Researcher: A tryptophan on a loop stands out at this site, beside strands carrying glycines and tyrosines. The target is an osmotin thaumatin-like protein from Basidiomycota, possibly just one domain, and the design is a 71-residue minibinder.

Target sequence: MKTSAALVALAASMTASAYTITFKNQCGYDVWPAVGKAPNGQVDTSVSFGAKLSPGQSVSWGIDNHQLGIRGWGRTGCDGNGANCATGACNGGLVCNDAGITAHAIYSEFGYGDAGQWGGERTYWDLSFVGGSVNIPARLSSTDGVSVTCTSNSCPTDQAYHQDGDNAAMRSSSISESFTHTFCP

Starting binder: RFMQAIIAQYKEAFKKELAKGASPEELREMLKHFDKNMELWSDYFMSPEEKQKSQQKIQEFKEAVEEAIKR

Predicted structure:
Amino acid sequence: MKTSAALVALAASMTASAYTITFKNQCGYDVWPAVGKAPNGQVDTSVSFGAKLSPGQSVSWGIDNHQLGIRGWGRTGCDGNGANCATGACNGGLVCNDAGITAHAIYSEFGYGDAGQWGGERTYWDLSFVGGSVNIPARLSSTDGVSVTCTSNSCPTDQAYHQDGDNAAMRSSSISESFTHTFCP
Amino acid sequence: RFMQAIIAQYKEAFKKELAKGASPEELREMLKHFDKNMELWSDYFMSPEEKQKSQQKIQEFKEAVEEAIKR
Repeated sequence: MKTSAALVALAASMTASAYTITFKNQCGYDVWPAVGKAPNGQVDTSVSFGAKLSPGQSVSWGIDNHQLGIRGWGRTGCDGNGANCATGACNGGLVCNDAGITAHAIYSEFGYGDAGQWGGERTYWDLSFVGGSVNIPARLSSTDGVSVTCTSNSCPTDQAYHQDGDNAAMRSSSISESFTHTFCP
Repeated sequence: RFMQAIIAQYKEAFKKELAKGASPEELREMLKHFDKNMELWSDYFMSPEEKQKSQQKIQEFKEAVEEAIKR
């Protein structure tokens, strides 16, 4: 009787090393989602993504869950190269090269923190249109069941930052959670 | 904006730990983690006004914890 050696392949990440940001387009128009990383002294292109979503389409990107300054947003009215957008425009074309700092849009924002014994490693997240407007109605949802929704510049200040200091809009989740940014929720 | 929300989270944790009779060493560990988070977020997503307000809240929190450690 021959005994087969079964290698036990345990998933190497009982805690994921990345979260996923999924963009879902529920609008009746095309949206060009983008992801960038806010500069810290200089332009940072180490996290940069961009795509086109027809109505009903989705795209997902993985983000190292220790990243700081991650932003996601949507663009509208872009040309065939993902450039010259009517709202949410950035430099660089389909994939932005400037972290979208001139987009003036509603952003989903993400950053890592370590609360130690008072919550562990966390992803802090929010919606924000500080310096811009709600160019596309948005919901940001975490896989732990928490969400925020902002569909206009007059949405509640516990759902999105309207200005710096609107801190009731901030949420946090464990670094194992992932997120969905829904356009036109 | 992240810093002020994190500071509020730590203030709630501090209240809970005091109610449980936290030792000075546990409170020092809280300050250690608090400082680490404040350092990580020091330059991201902040206007000058938000930075000034955050520094005031940071100092207020640390003084409250340090006072509790001395008692």

How do they meet?

Modeller: The binder's first two helices lie against the target's strands and reach that tryptophan, W118. All structures and outcomes here are computed predictions, with no experimental confirmation. The baseline is the best design so far, and each variant is built on it and compared with it.

Researcher: What does N37R do in the binder's second helix?

Modeller: It is expected to reduce affinity. Asparagine rests against the target's G113 and D114 and hydrogen-bonds to the D114 backbone. Arginine may be too long for that close approach, though the variant cannot be placed reliably.

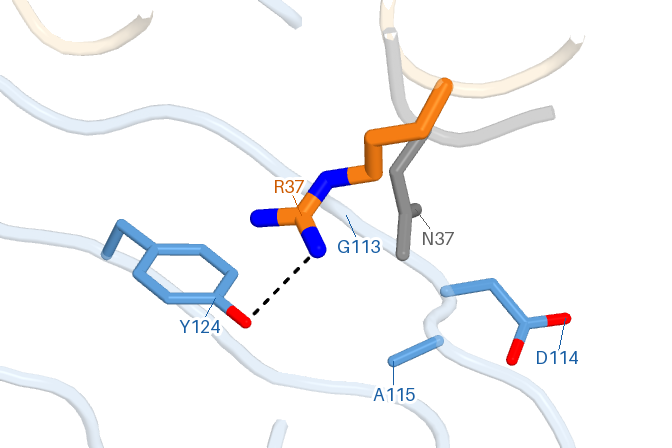
N37R near target G113, D114 and Y124, with the old side chain gray, the new one orange and target residues blue. Dashes in these pictures mark polar contacts in a single prediction; the text goes by what most predictions agree on, which may be fewer bonds.

Researcher: And A5G, in the first helix?

Modeller: Predicted binding is stronger, making this the baseline. Alanine sits against the target's M170, whereas glycine only grazes M170 and Y161. The binder's I6 now reaches M170, so removing the methyl group may let the helix settle closer.

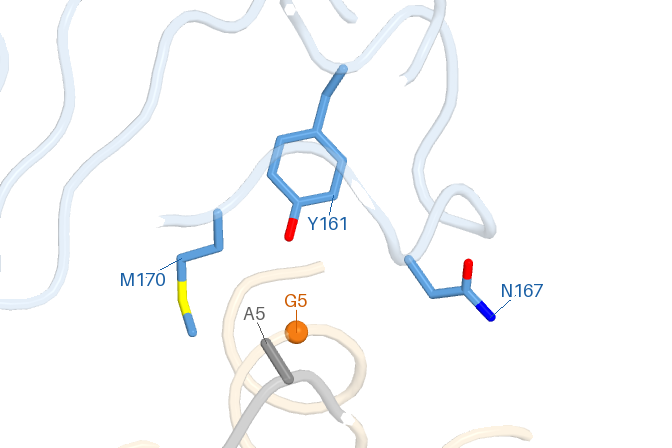
A5G beside target Y161, N167 and M170.

Researcher: What about F2E/E50R?

Modeller: The pair weakens predicted binding and leaves the pose uncertain. In the baseline, F2 lies against the target's E109, F110, Y124, D126 and M170, while E50 touches its D164. A glutamate at position 2 could be repelled by the nearby acids, but the two mutations cannot be separated.

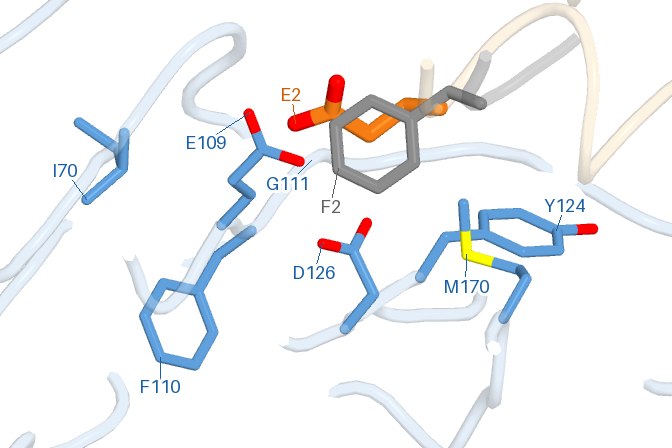
F2E among target E109, F110, Y124, D126 and M170.

Researcher: How does G5A/W41L fare?

Modeller: Affinity is expected to fall, with no dependable pose. Alanine restores the methyl group whose removal helped. Leucine replaces a ring that covers the target's L68 and G111, and it cannot supply tryptophan's hydrogen bond to the target's Y112 backbone. Either change could contribute.

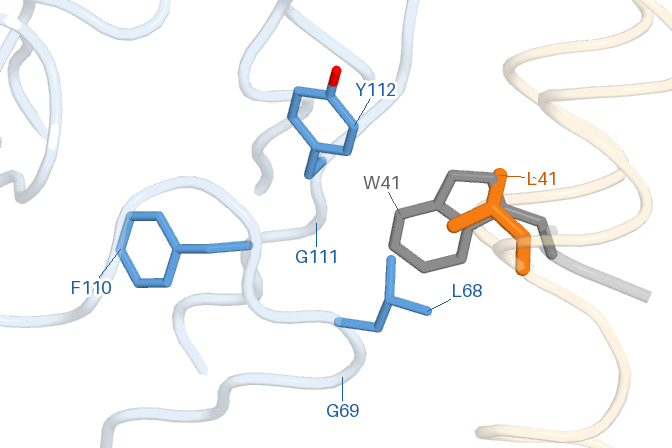
W41L near target L68, G111 and Y112.

Researcher: And F2Y alone?

Modeller: Predicted binding is weaker. Tyrosine adds only a hydroxyl, which may not fit where the phenylalanine ring nestles between the target's E109 and M170. That is tentative, since the variant's placement is unreliable.

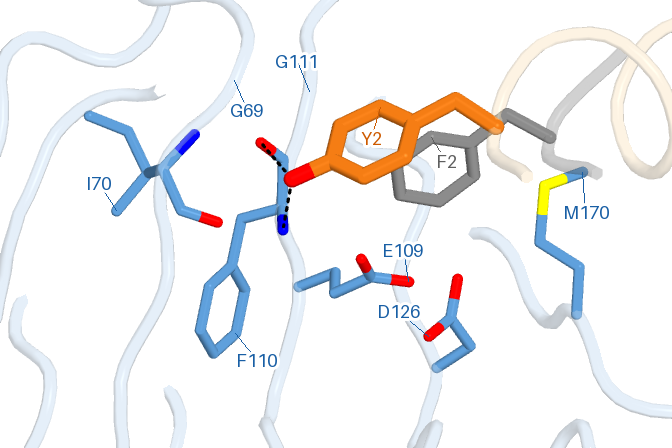
F2Y among target E109, F110, D126 and M170.

Researcher: What happens with W41A/M46E?

Modeller: Predicted binding is essentially unchanged, and the baseline stays. Alanine loses the backbone hydrogen bond and merely brushes the target's L68. Position 46, a loop residue previously without a steady partner, forms a salt bridge with the target's R71, albeit near its acidic E109. The binder's E17 also gains a hydrogen bond to target W118. These gains may offset the missing ring.

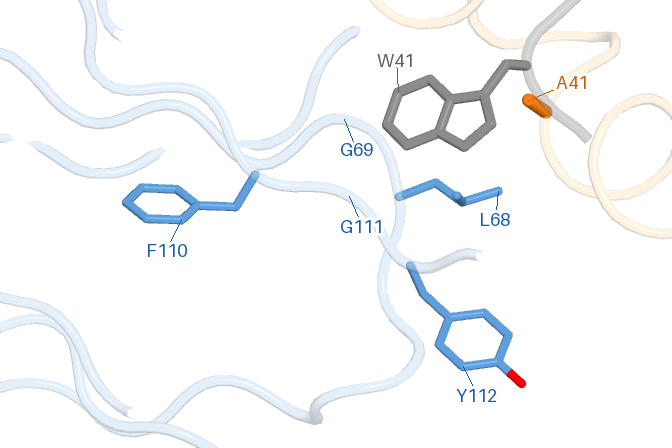
W41A near target L68, G111 and Y112.

Researcher: What about M3E/I6M/Y10F, all in the first helix?

Modeller: Together they are expected to enhance affinity, and all three carry forward. Position 3 stays off the interface. Methionine keeps isoleucine's contacts with the target's Y124 and M170, while F10 adds a light touch on Y124 to those on D114 and A115. A better hydrophobic fit is plausible, but such small shifts single out no mutation.

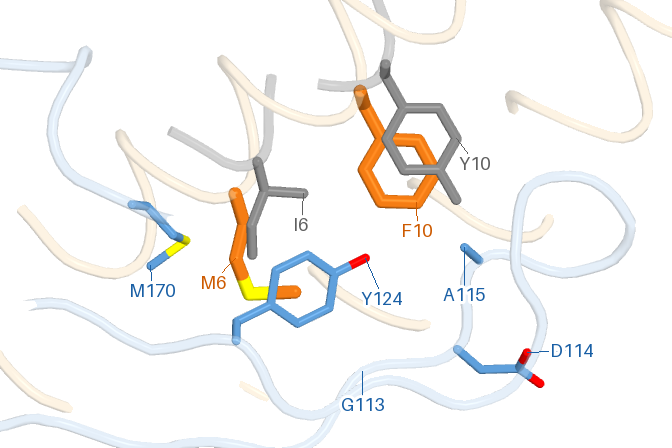
I6M and Y10F near target D114, A115, Y124 and M170.

Researcher: And Y44K/F45N, in the loop after the second helix?

Modeller: That gives weaker predicted binding. The binder's Y44 covers the target's N40, L68 and G69, and its F45 covers A38, G69 and R71. The replacements instead make hydrogen bonds around the target's P39, N40 and G41. These apparently fail to repay the lost aromatic packing.

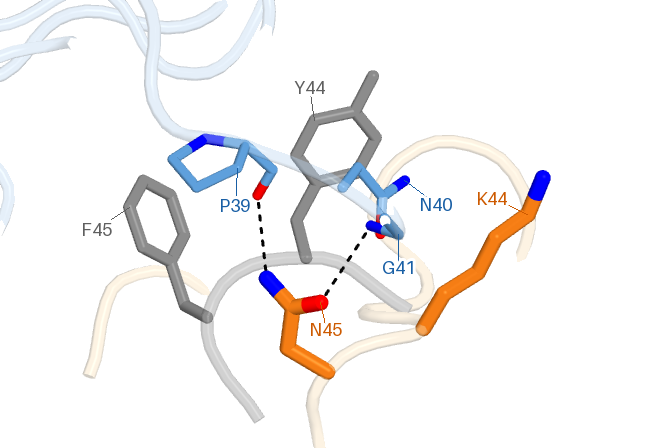
Y44K and F45N near target P39, N40 and G41, with the old binder laid onto the new pose.

Researcher: How about R1I/A13I?

Modeller: Predicted binding strengthens, giving a new baseline. Arginine has a salt bridge to the target's E109 and a hydrogen bond to S128, but sits near the positive R71. I1 trades all this for a backbone-to-backbone hydrogen bond with target D166. I13 reaches the target's W118, where alanine has no steady contact, and the binder's K53 pairs with target D164. Covering the tryptophan with a larger hydrophobic group may help, though its share is unknown.

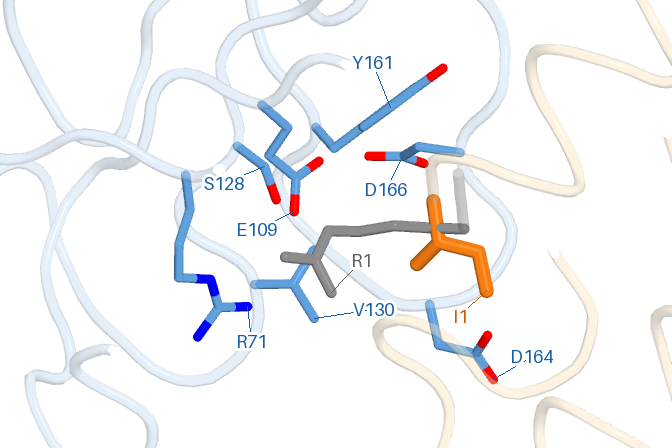
R1I near target R71, E109, S128 and D166.

Researcher: What does L27I/M46E do?

Modeller: It is expected to lower affinity. Position 27, in the second helix, has no steady target contact either way. E46 again pairs with the target's R71, while the bridge from binder K53 to target D164 disappears. One salt bridge replaces another, so the contacts do not clearly explain the decline.

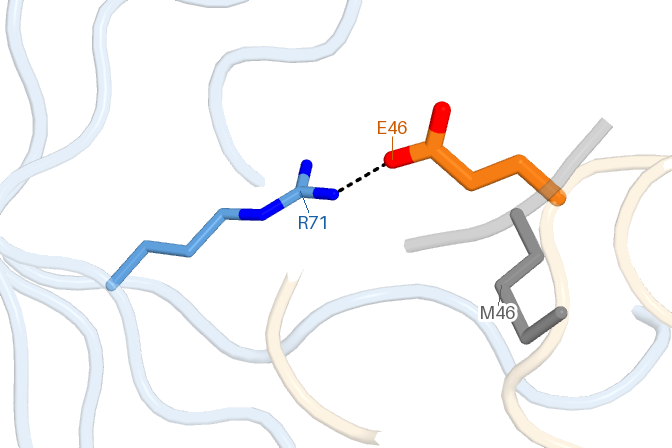
M46E beside target R71.

Researcher: And F10L/N37F/W41L?

Modeller: Predicted binding is much weaker. L10 loses its light contacts. F37 lies against the target's G113 and Y124 but cannot bond to the D114 backbone, and L41 only skims target L68, without the Y112 bond. The binder's H33 gains backbone hydrogen bonds, apparently too little to compensate. Losing both original bonds may matter, but no single mutation can be blamed.

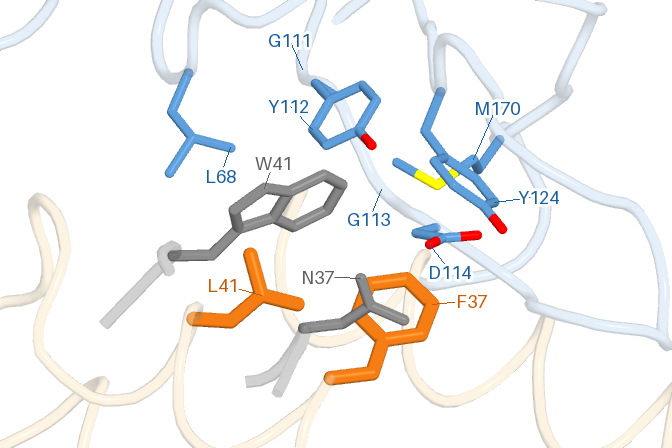
N37F and W41L near target L68, Y112, G113, D114 and Y124.

Researcher: What about I1G/M46E?

Modeller: This pair is expected to enhance affinity and becomes the baseline. G1 keeps the backbone bond to the target's D166 and adds one to Y161, perhaps because glycine lets the terminus approach more freely. Like methionine, E46 has no steady partner here, and the binder's K53 loses its salt bridge. The contacts point toward position 1, without isolating it.

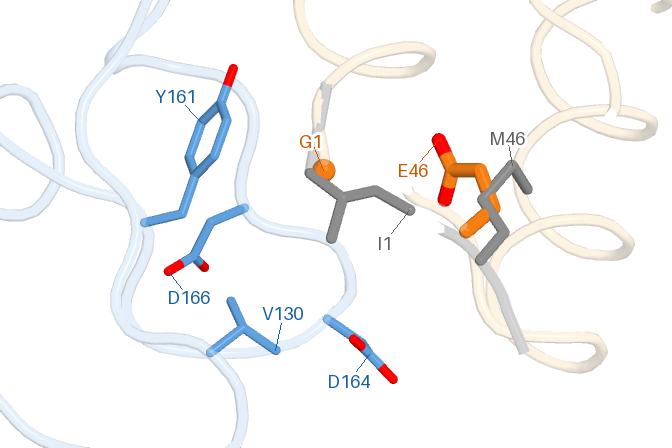
I1G and M46E, with target Y161, D164 and D166.

Researcher: How does S23T/N37L/D43H compare?

Modeller: Its predicted binding is weaker. Loop position 23 stays clear of the target, and H43 leans on the target's N40, which aspartate only grazes. L37 touches target G113 and D114 but lacks the backbone hydrogen bond, and the binder's L40 loses contact with target Y112. Leucine is about asparagine's size, which suggests that the amide matters, though the other mutations cloud this.

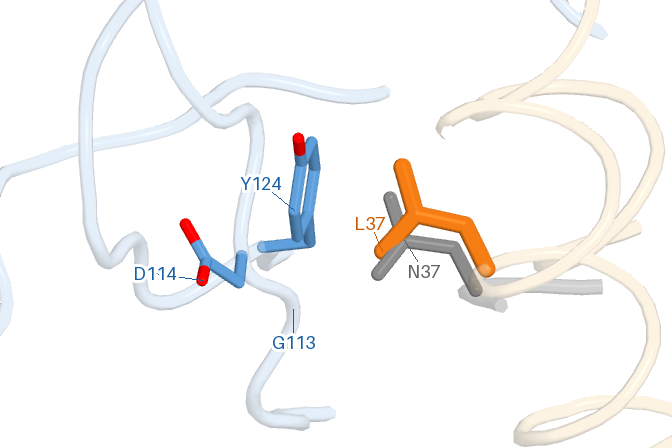
N37L near target G113, D114 and Y124.

Researcher: And G5F/E17H?

Modeller: A large drop in affinity is expected. Histidine touches the target's W118, as glutamate does. F5 presses against target Y124 and M170, while the binder's M6 loses M170, its A8 loses target N167, and its Q9 loses a hydrogen bond to the M170 backbone. The ring probably props the helix away, consistent with the preference for glycine over alanine.

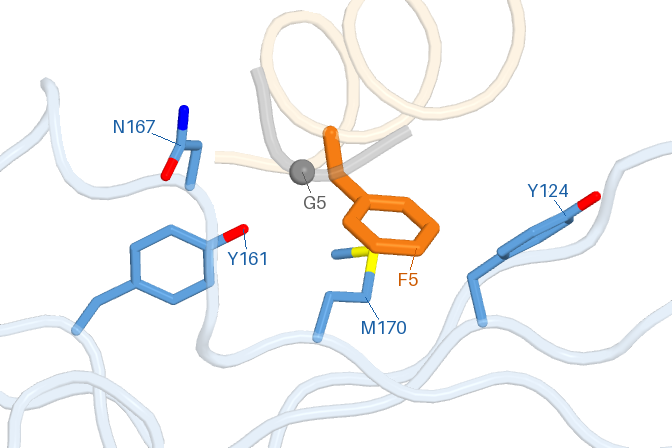
G5F near target Y124, N167 and M170.

Researcher: What about F2S/S47N?

Modeller: Predicted binding stays about level, so the baseline holds. Serine exchanges the ring's broad packing for hydrogen bonds to the target's E109 and D126, and the binder's W41 gains contact with target Y124 and M170. N47 only brushes target D164, losing serine's hydrogen bond. A small hydrogen-bond donor may suit the acids around position 2 well enough to compensate.

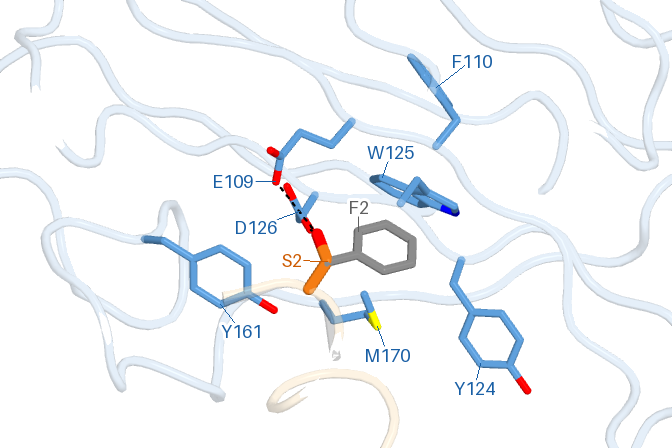
F2S among target E109, Y124, D126 and M170.

Researcher: Which design comes out best overall?

Modeller: The one carrying R1G/M3E/A5G/I6M/Y10F/A13I/M46E. Its predicted binding is far stronger than the starting design's, and its interface is modelled with confidence.

Final binder: GFEQGMIAQFKEIFKKELAKGASPEELREMLKHFDKNMELWSDYFESPEEKQKSQQKIQEFKEAVEEAIKR

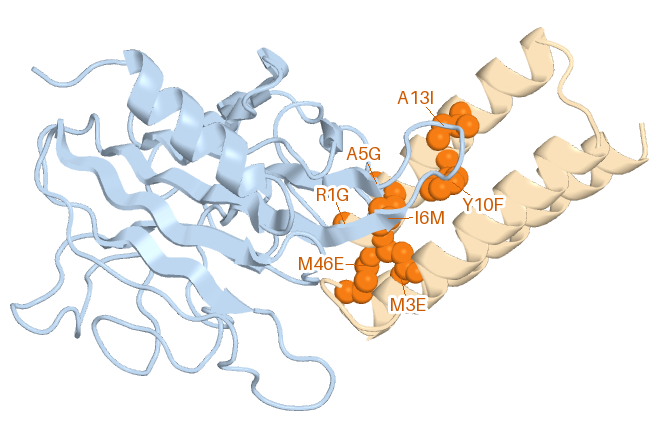
The final complex, with the target pale blue, the binder pale orange and side chains that differ from the start as orange spheres.

Researcher: What does this target want from a binder?

Modeller: The predictions favor a first helix that lies close, with glycine at binder position 5 and backbone hydrogen bonds from position 1. They also favor hydrophobic side chains at 6, against the target's Y124 and M170, and at 13, against its W118, although those mutations come only in combinations. Position 2 suits phenylalanine, with serine tolerated in one pairing.

Along the target's strand, the preferred arrangement is binder N37 bonding to the D114 backbone and W41 to the Y112 backbone, though one variant absorbs the loss of that tryptophan. Aromatic rings at binder positions 44 and 45 cover the area around target G69.

The predictions argue against bulk at 5, tyrosine at 2, replacing N37, and making both loop aromatics polar. Glutamate at 2 and leucine at 41 are also suspect, though neither appears alone. A new salt bridge to the target's R71 is no guarantee of stronger predicted binding.